Nanobody mutations against a Rhodopirellula HEAT repeat protein

A tyrosine on a glutamate-rich helix is the most distinctive residue of this site on the target, a HEAT repeat domain-containing protein from Rhodopirellula. All structures and binding effects here are computed rather than measured, so they may be mistaken.

Target sequence: MMSENELSLSELESLARQENVHGKTVDCLLALQSDDEEVRTWAAEVLSGSVEPTADEEEEMAGLLETVLYEGEDGESWSPLASDQLYWTATMLGRLPQIDASTAKVLQELADTSADALASAAKRARSVLGRLGK

Starting nanobody: EVQLVESGGGLVQPGGSLRLSCAASGFTISDYAMSWVRQAPGKGLEWIGRIFIKGNTKYNPSLKSLVTISRDNSKNTLYLQMNSLRAEDTATYYCARASFRGGNRFDIWGQGTTVTVSS

Co-folded model of the target and the binder:
């Protein structure tokens, strides 16, 4: 029984036509790991313009970021899909007006990575922390 | 000054249960991902599991049904609950603080506590 939160291609296409979508941020972030390249592409499209993350999504976004970051157990092996997911998750956390201290600690772990595979995600995390005064 | 101290090890019969503790000092345990790792005699290190900053856990799939990691932030203490213990669970058990910088995954280790499972 997989979560009813898995977004189909048709659902993502529908979301992409909307603005200020609430409550779908985590679902879209998870779709960045879909086996279907078209789903991944539309998920990024929706994240770039359609969704507005809400404060009640903060905990789940921070947990996702932390989990994906620790998938690189040798400290150097993240797939391009994992790197994209980290980048977008940091971006969505940065759209919140505030984040709590534990979330900032999670972002700081990403910001501090020196792995080339995560360079853009780490830079994004540093930018987000700077903007939020962390 | 930063320290992790494991306790609760000892001799236990097969099928028994044991809860290990890891008391942290010099830092706040909930600010870091924390892991349990074990080493059986003559073997390499085996990762048991991790509790993340946000409180989620992840376990070594081969041990998932046997262990539970938790923490009590008010006591600055990490726990490992082990059930249905077998002889192959005889090992020294360590808690470790994750440090995700460069190639070093753990920057602080405890001295370990020994669990012996003997019939």
């Amino acid at each position: 029984m997989m979560s009813e939160n898995e977004l189909s291609l048709s659902e993502l296409e529908s979301l992409a036509r909307q603005e200020n979508v609430h409550g779908k941020t985590v679902d879209c972030l998870l779709a960045l790991q879909s086996d279907d390249e078209e789903v991944r592409t539309w998920a990024a499209e929706v994240l770039s313009g359609s969704v507005e993350p809400t404060a009640d999504e903060e905990e789940e976004m921070a947990g996702l970021l932390e989990t994906v970051l620790y998938e690189g157990e040798d400290g150097e092996s993240w797939s391009p899909l994992a790197s994209d997911q980290l980048y977008w998750t940091a971006t969505m956390l940065g759209r919140l007006p505030q984040i709590d201290a534990s979330t900032a600690k999670v972002l700081q772990e990403l910001a501090d990575t020196s792995a080339d595979a995560l360079a853009s995600a780490a830079k994004r995390a540093r930018s987000v922390l700077g903007r939020l005064g962390k | 000054e930063v320290q992790l101290v494991e306790s609760g090890g000892g001799l236990v019969q097969p099928g028994g249960s044991l809860r290990l503790s890891c008391a942290a000092s010099g830092f706040t345990i909930s600010d870091y991902a924390m892991s349990w790792v074990r080493q059986a005699p003559g073997k390499g290190l085996e990762w048991i599991g991790r509790i993340f900053i946000k409180g989620n856990t992840k376990y070594n799939p081969s041990l998932k049904s046997l262990v539970t990691i938790s923490r009590d932030n008010s006591k600055n203490t990490l726990y490992l609950q082990m059930n249905s213990l077998r002889a192959e669970d005889t090992a020294t058990y360590y808690c470790a603080r994750a440090s995700f910088r460069g190639g070093n995954r753990f920057d602080i280790w405890g001295q370990g506590t020994t669990v012996t499972v003997s019939s």

Numbering runs sequentially along each chain, without an antibody scheme. In the starting model, the target's tyrosine, Y70, meets binder residues A33, R50, F52, A98 and F100. Each step mutates the working design, meaning the best binder so far.

Step 1. F52→Y, K54→M and N56→K all fall in CDR2. F52 rests on target E66 and Y70, and N56 grazes target G63. K54 lies against target E59, A62, S102 and V106, forms salt bridges to E59 and D100, and hydrogen-bonds to S102, T103 and, through its backbone, E66. The combination is predicted to be severely damaging. No reliable pose emerges. Losing the lysine's charge is a plausible cause, though the mutations cannot be separated here.

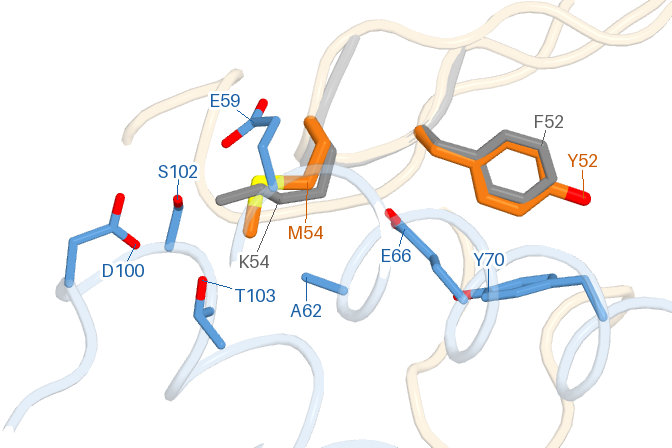
Binder K54→M and F52→Y, overlaid on the earlier pose near target E59, E66, Y70 and D100, with old side chains gray, new ones orange and target residues blue. The close-ups each come from a single predicted structure, whose polar contacts are dashed; a bond that most other predictions lack is treated as absent in the text.

Step 2. F52→S and K54→M are combined with A98→E in CDR3. F52 and A98 both touch target Y70, while K54 pairs with target E59 and D100. This variant comes out behind in the prediction. Its placement is uncertain, perhaps because an aromatic ring and a positive charge disappear together. The contacts do not explain why it suffers less than the first variant.

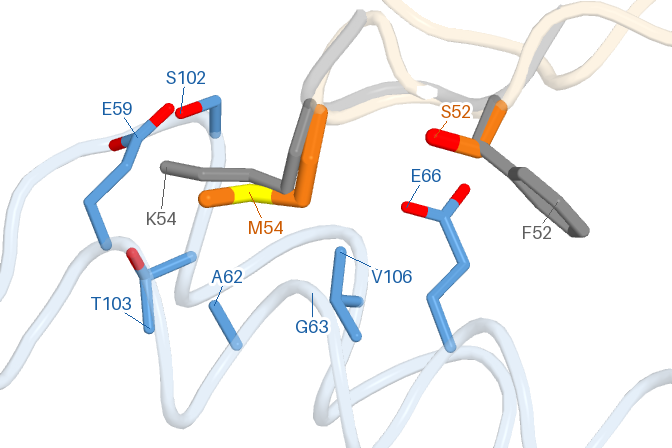
Binder K54→M and F52→S, overlaid on the earlier pose beside target E59, E66 and S102.

Step 3. A33→Y in CDR1 and R50→W in CDR2 replace residues that lean on target Y70. The prediction puts the pair far behind. The model finds no dependable binding position. Large rings may crowd the target's tyrosine, although either mutation could be responsible.

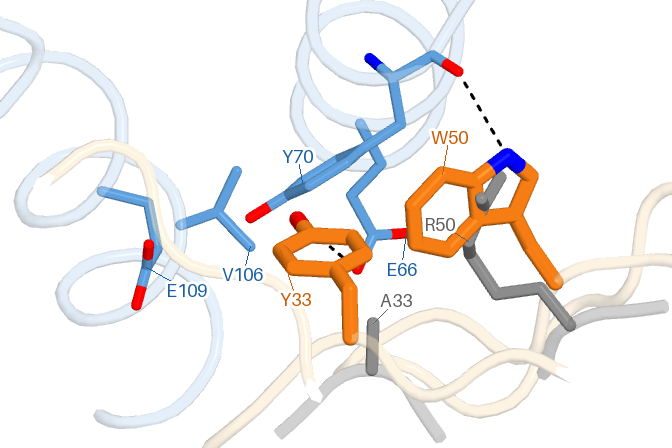
Binder A33→Y and R50→W with target E66, Y70, V106 and E109.

Step 4. K54→L alone replaces the lysine that reaches target E59, D100, S102 and T103. It is predicted to be highly damaging. There is no trustworthy pose to inspect, but this time the effect belongs to one position. Leucine offers hydrocarbon surface without an ammonium group, which suggests that packing alone cannot satisfy this patch of carboxylates and hydroxyls.

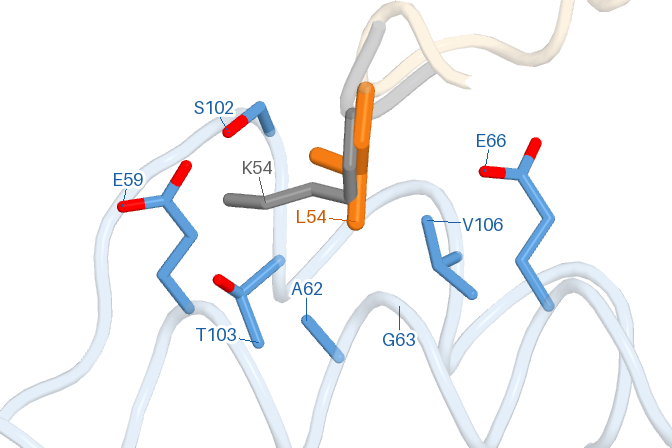
Binder K54→L among target E59, A62, S102, T103 and V106.

Step 5. F52→K exchanges the ring lying on target E66 and Y70 for a flexible, positive side chain. The variant falls far behind in the prediction, and the starting sequence remains the working design. New contacts cannot be assigned. Although lysine could in principle pair with E66, a flat ring against this helix seems to matter more.

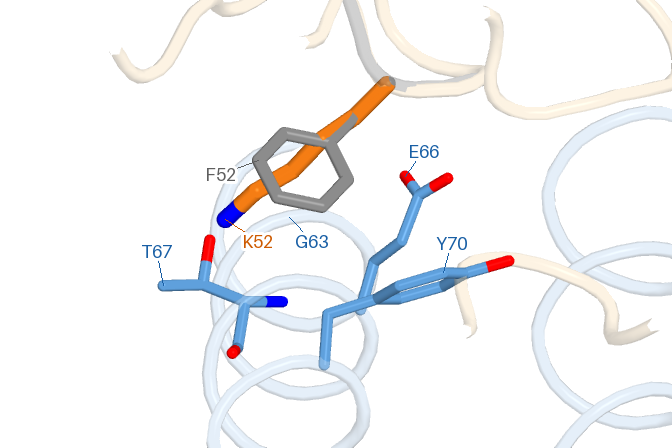
Binder F52→K, overlaid on the earlier pose near target E66, T67 and Y70.

Step 6. F52→Y comes with F100→V and R101→K in CDR3. F52 touches target E66 and Y70, F100 sits against target L69, Y70, W78 and T113, and R101 forms a salt bridge with target D112. The set is predicted to be advantageous and becomes the working design. Y52 keeps the ring's contacts and adds target T67. V100 holds target L69 and Y70, trades W78 for E109, and makes a backbone hydrogen bond to T113. K101 loses the salt bridge and only brushes target T113. The additions may outweigh the losses, but no single mutation can take the credit.

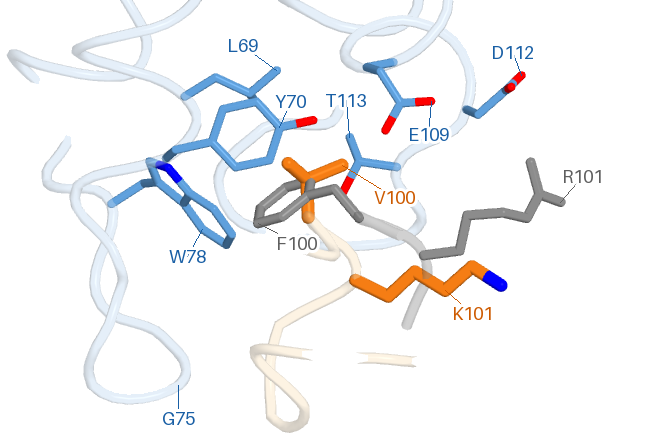
Binder F100→V and R101→K with target L69, Y70, W78, D112 and T113.

Step 7. K54→M is joined by V100→P and G103→L in CDR3. K54 still bonds to target E59, S102 and T103, V100 has its backbone bond to target T113, and G103 skims target G75 and E76. The predicted damage is large, and the complex has no well-defined pose. Methionine removes the charge, while adding proline and removing glycine could both distort the loop.

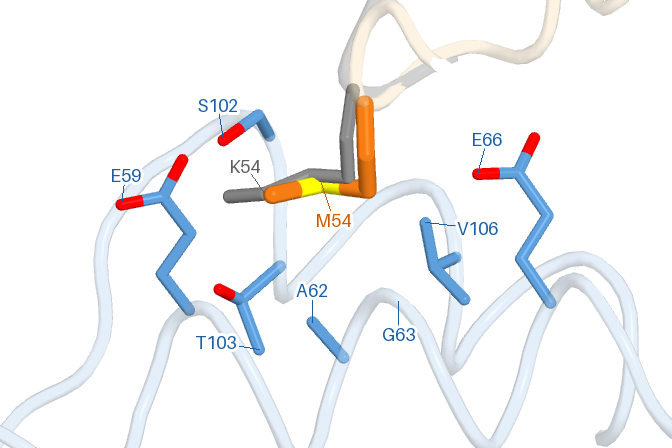
Binder K54→M beside target E59, A62, S102 and T103.

Step 8. K54→T, A98→E and G103→L alter the binder's salt bridge to target E59, a contact with Y70 and a faint one with G75 and E76, respectively. Together they come out far behind in the prediction. The binder cannot be placed reliably. Threonine is polar but probably too short to stand in for lysine, and the other mutations may add to the loss.

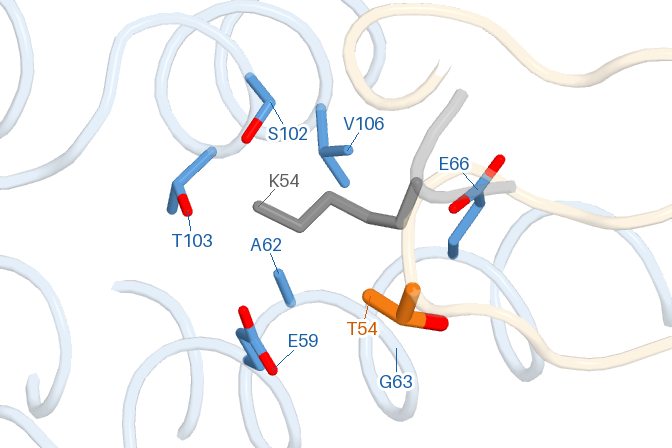
Binder K54→T with target E59, E66, S102 and T103.

Step 9. D31→N in CDR1 accompanies I53→V in CDR2. D31 forms a salt bridge with target K105, and I53 nestles among target E66, S102, K105 and V106, with a backbone hydrogen bond to E66. The pair is predicted to be very damaging, with no convincing pose. Both changes look conservative, yet one removes a charge and the other trims a closely surrounded side chain. Either could account for the result.

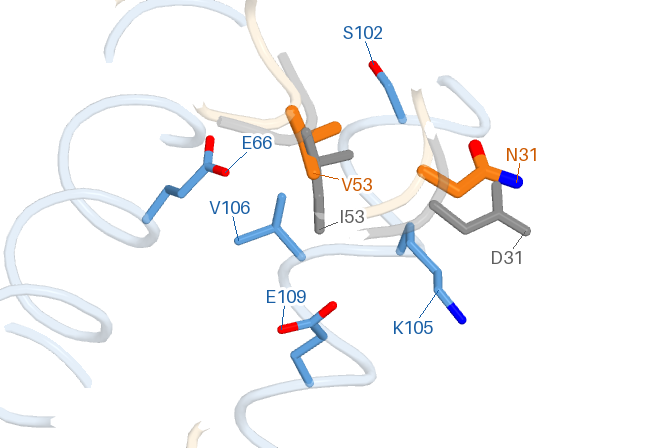
Binder I53→V and D31→N near target E66, S102, K105 and V106.

Step 10. K54→H is paired with G102→H in CDR3. K54 bonds to target E59, S102 and T103, whereas G102 hardly reaches target G75. In the prediction, this variant lands far behind. H54 hydrogen-bonds to target E66 and keeps the backbone bond there, but the lysine's other contacts vanish. H102 finds no lasting partner, and binder V100 picks up target W78. Histidine, shorter and mostly neutral, probably cannot serve the acidic patch, though H102 may also contribute.

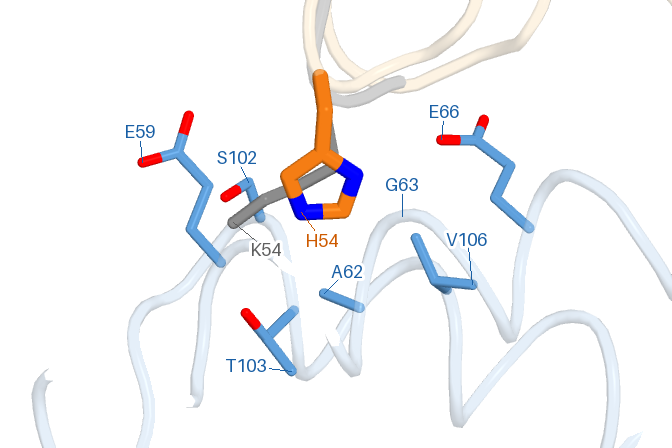
Binder K54→H among target E59, E66, S102 and T103.

Step 11. A33→L enlarges the alanine against target Y70, and K54→M replaces the partner of target E59. Heavy damage is predicted, and the binding geometry is unresolved. The missing lysine could be enough to explain this, so crowding at binder position 33 remains only a suspicion.

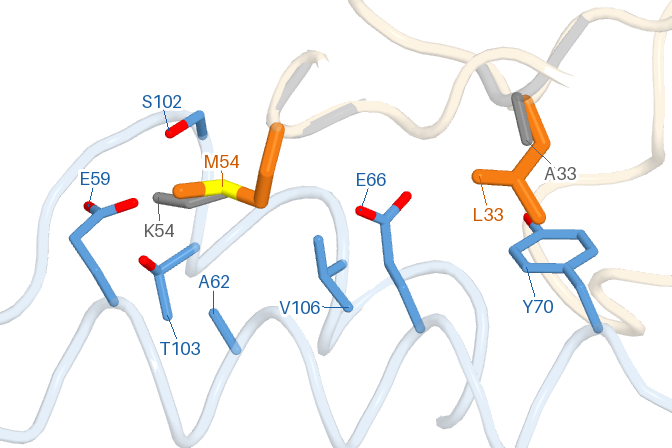
Binder K54→M and A33→L, overlaid on the earlier pose with target E59, Y70 and S102.

Step 12. K54→S and G103→L change the lysine bonded to target E59, S102 and T103 and the glycine at the edge of target G75 and E76. The variant trails far behind in the prediction. No pose is firm enough to read. Serine probably cannot span the gap that lysine crosses, and leucine may restrict how CDR3 bends.

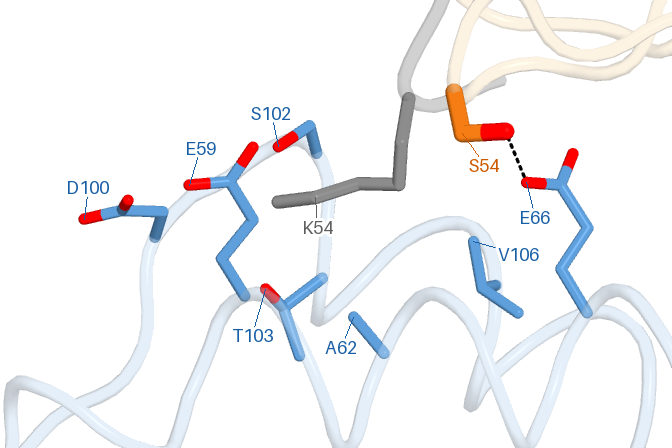
Binder K54→S near target E59, D100, S102 and T103.

Step 13. Y52→S, on its own, replaces the tyrosine covering target E66, T67 and Y70. This is predicted to be strongly damaging, and the model settles on no clear arrangement. Serine retains a hydroxyl, while phenylalanine supports a modelled interface without one, so the ring is the likely requirement.

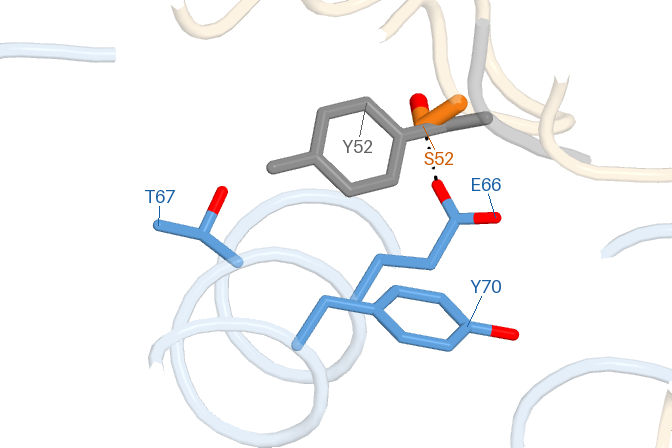
Binder Y52→S against target E66, T67 and Y70.

Step 14. Y32→S in CDR1 is combined with A98→E. Y32 makes only glancing contact with target E109, and A98 touches target Y70. The pair comes out ahead in the prediction, and both mutations enter the working design. S32 has no persistent target contact. E98 still rests on Y70 but sits near target E73 and D74, which should repel it, and binder K54 gains packing against target E66. These contacts do not readily explain the gain. A small adjustment of the loops is possible, and neither mutation is tested alone.

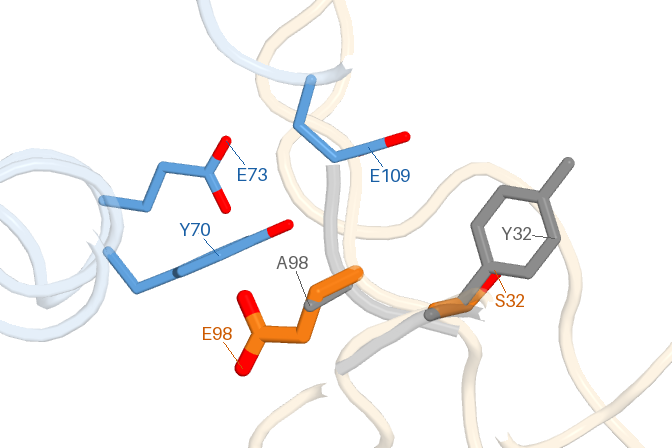
Binder A98→E and Y32→S with target Y70, E73 and E109.

Step 15. V100→F returns the starting residue to this CDR3 position, where valine now touches target L69, Y70, E73, W78 and E109 and has a backbone bond to T113. The mutation is predicted to be advantageous and is carried forward. F100 spreads over target L69, Y70, W78, E109, D112 and T113, and its backbone bond moves to E109. Elsewhere, binder I53 gains packing on target S102, and K54 on target E59 and T103. Binder Y52, K54 and K101 lose their links to target T67, V106 and S114, respectively. The larger ring probably fills this partly hydrophobic surface better, a reminder that a favorable set like step 6 need not be favorable in every part.

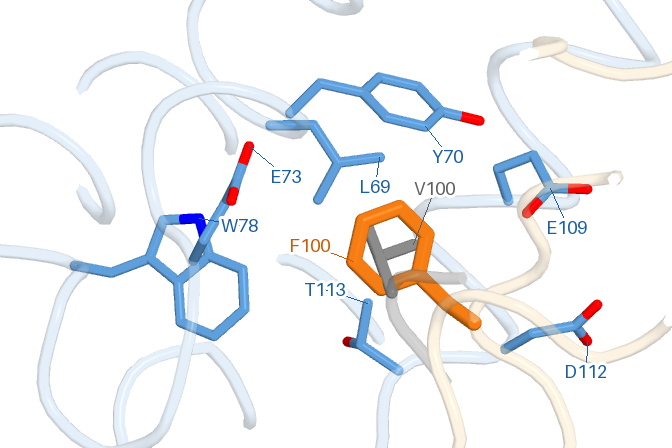
Binder V100→F among target L69, Y70, W78, E109, D112 and T113.

Step 16. K54→S is made alone. The lysine lies along target E59, A62, E66, S102 and T103, with a salt bridge to E59 and hydrogen bonds to S102 and T103. The variant comes out behind in the prediction, so lysine stays. S54 has only hydrogen bonds to target E66, including the backbone one, and binder F100 loses contact with target D112. Serine apparently reaches the nearby glutamate but none of the more distant partners. The drop is smaller than in step 12, which had a different working design and also carried G103→L.

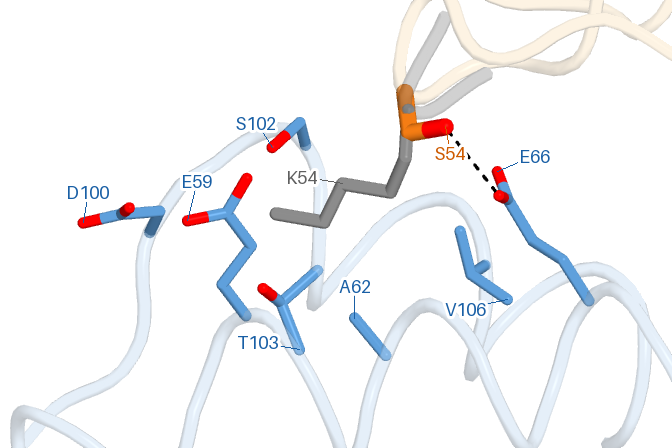
Binder K54→S beside target E59, E66, S102 and T103.

The best design overall is the one from step 15, carrying Y32→S, F52→Y, A98→E and R101→K. It comes out far ahead of the start in the prediction, and its interface is modelled with confidence.

Final nanobody: EVQLVESGGGLVQPGGSLRLSCAASGFTISDSAMSWVRQAPGKGLEWIGRIYIKGNTKYNPSLKSLVTISRDNSKNTLYLQMNSLRAEDTATYYCARESFKGGNRFDIWGQGTTVTVSS

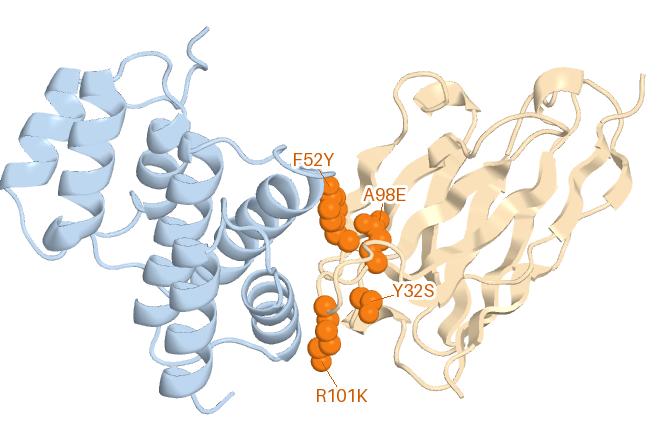
The whole final complex, with the target pale blue, the binder pale orange and side chains that differ from the start as orange spheres.

Against this target, the predictions favor a binder that surrounds Y70 and reaches the acidic patch at E59 with a long, positive side chain. That means lysine at binder position 54, an aromatic ring at 52, and phenylalanine over valine at 100, facing target L69, Y70 and W78. They also favor keeping binder D31 and I53 against target K105, and A33 and R50 beside target Y70, although that evidence comes from combined mutations. Binder S32 and E98 are supported only as a pair, and Y52 over phenylalanine and K101 over arginine only as part of a set. In the final model, binder K58 also forms a salt bridge with target E71, and R105 hydrogen-bonds to the backbone of target G72, but neither position is varied.

The predictions argue most clearly against short or uncharged side chains at binder position 54 and against losing the ring at 52. More tentatively, they disfavor large rings at 33 and 50, proline at 100 and leucine at 103. Acidic as the target is, they favor positive charge in the right place over simply adding more of it.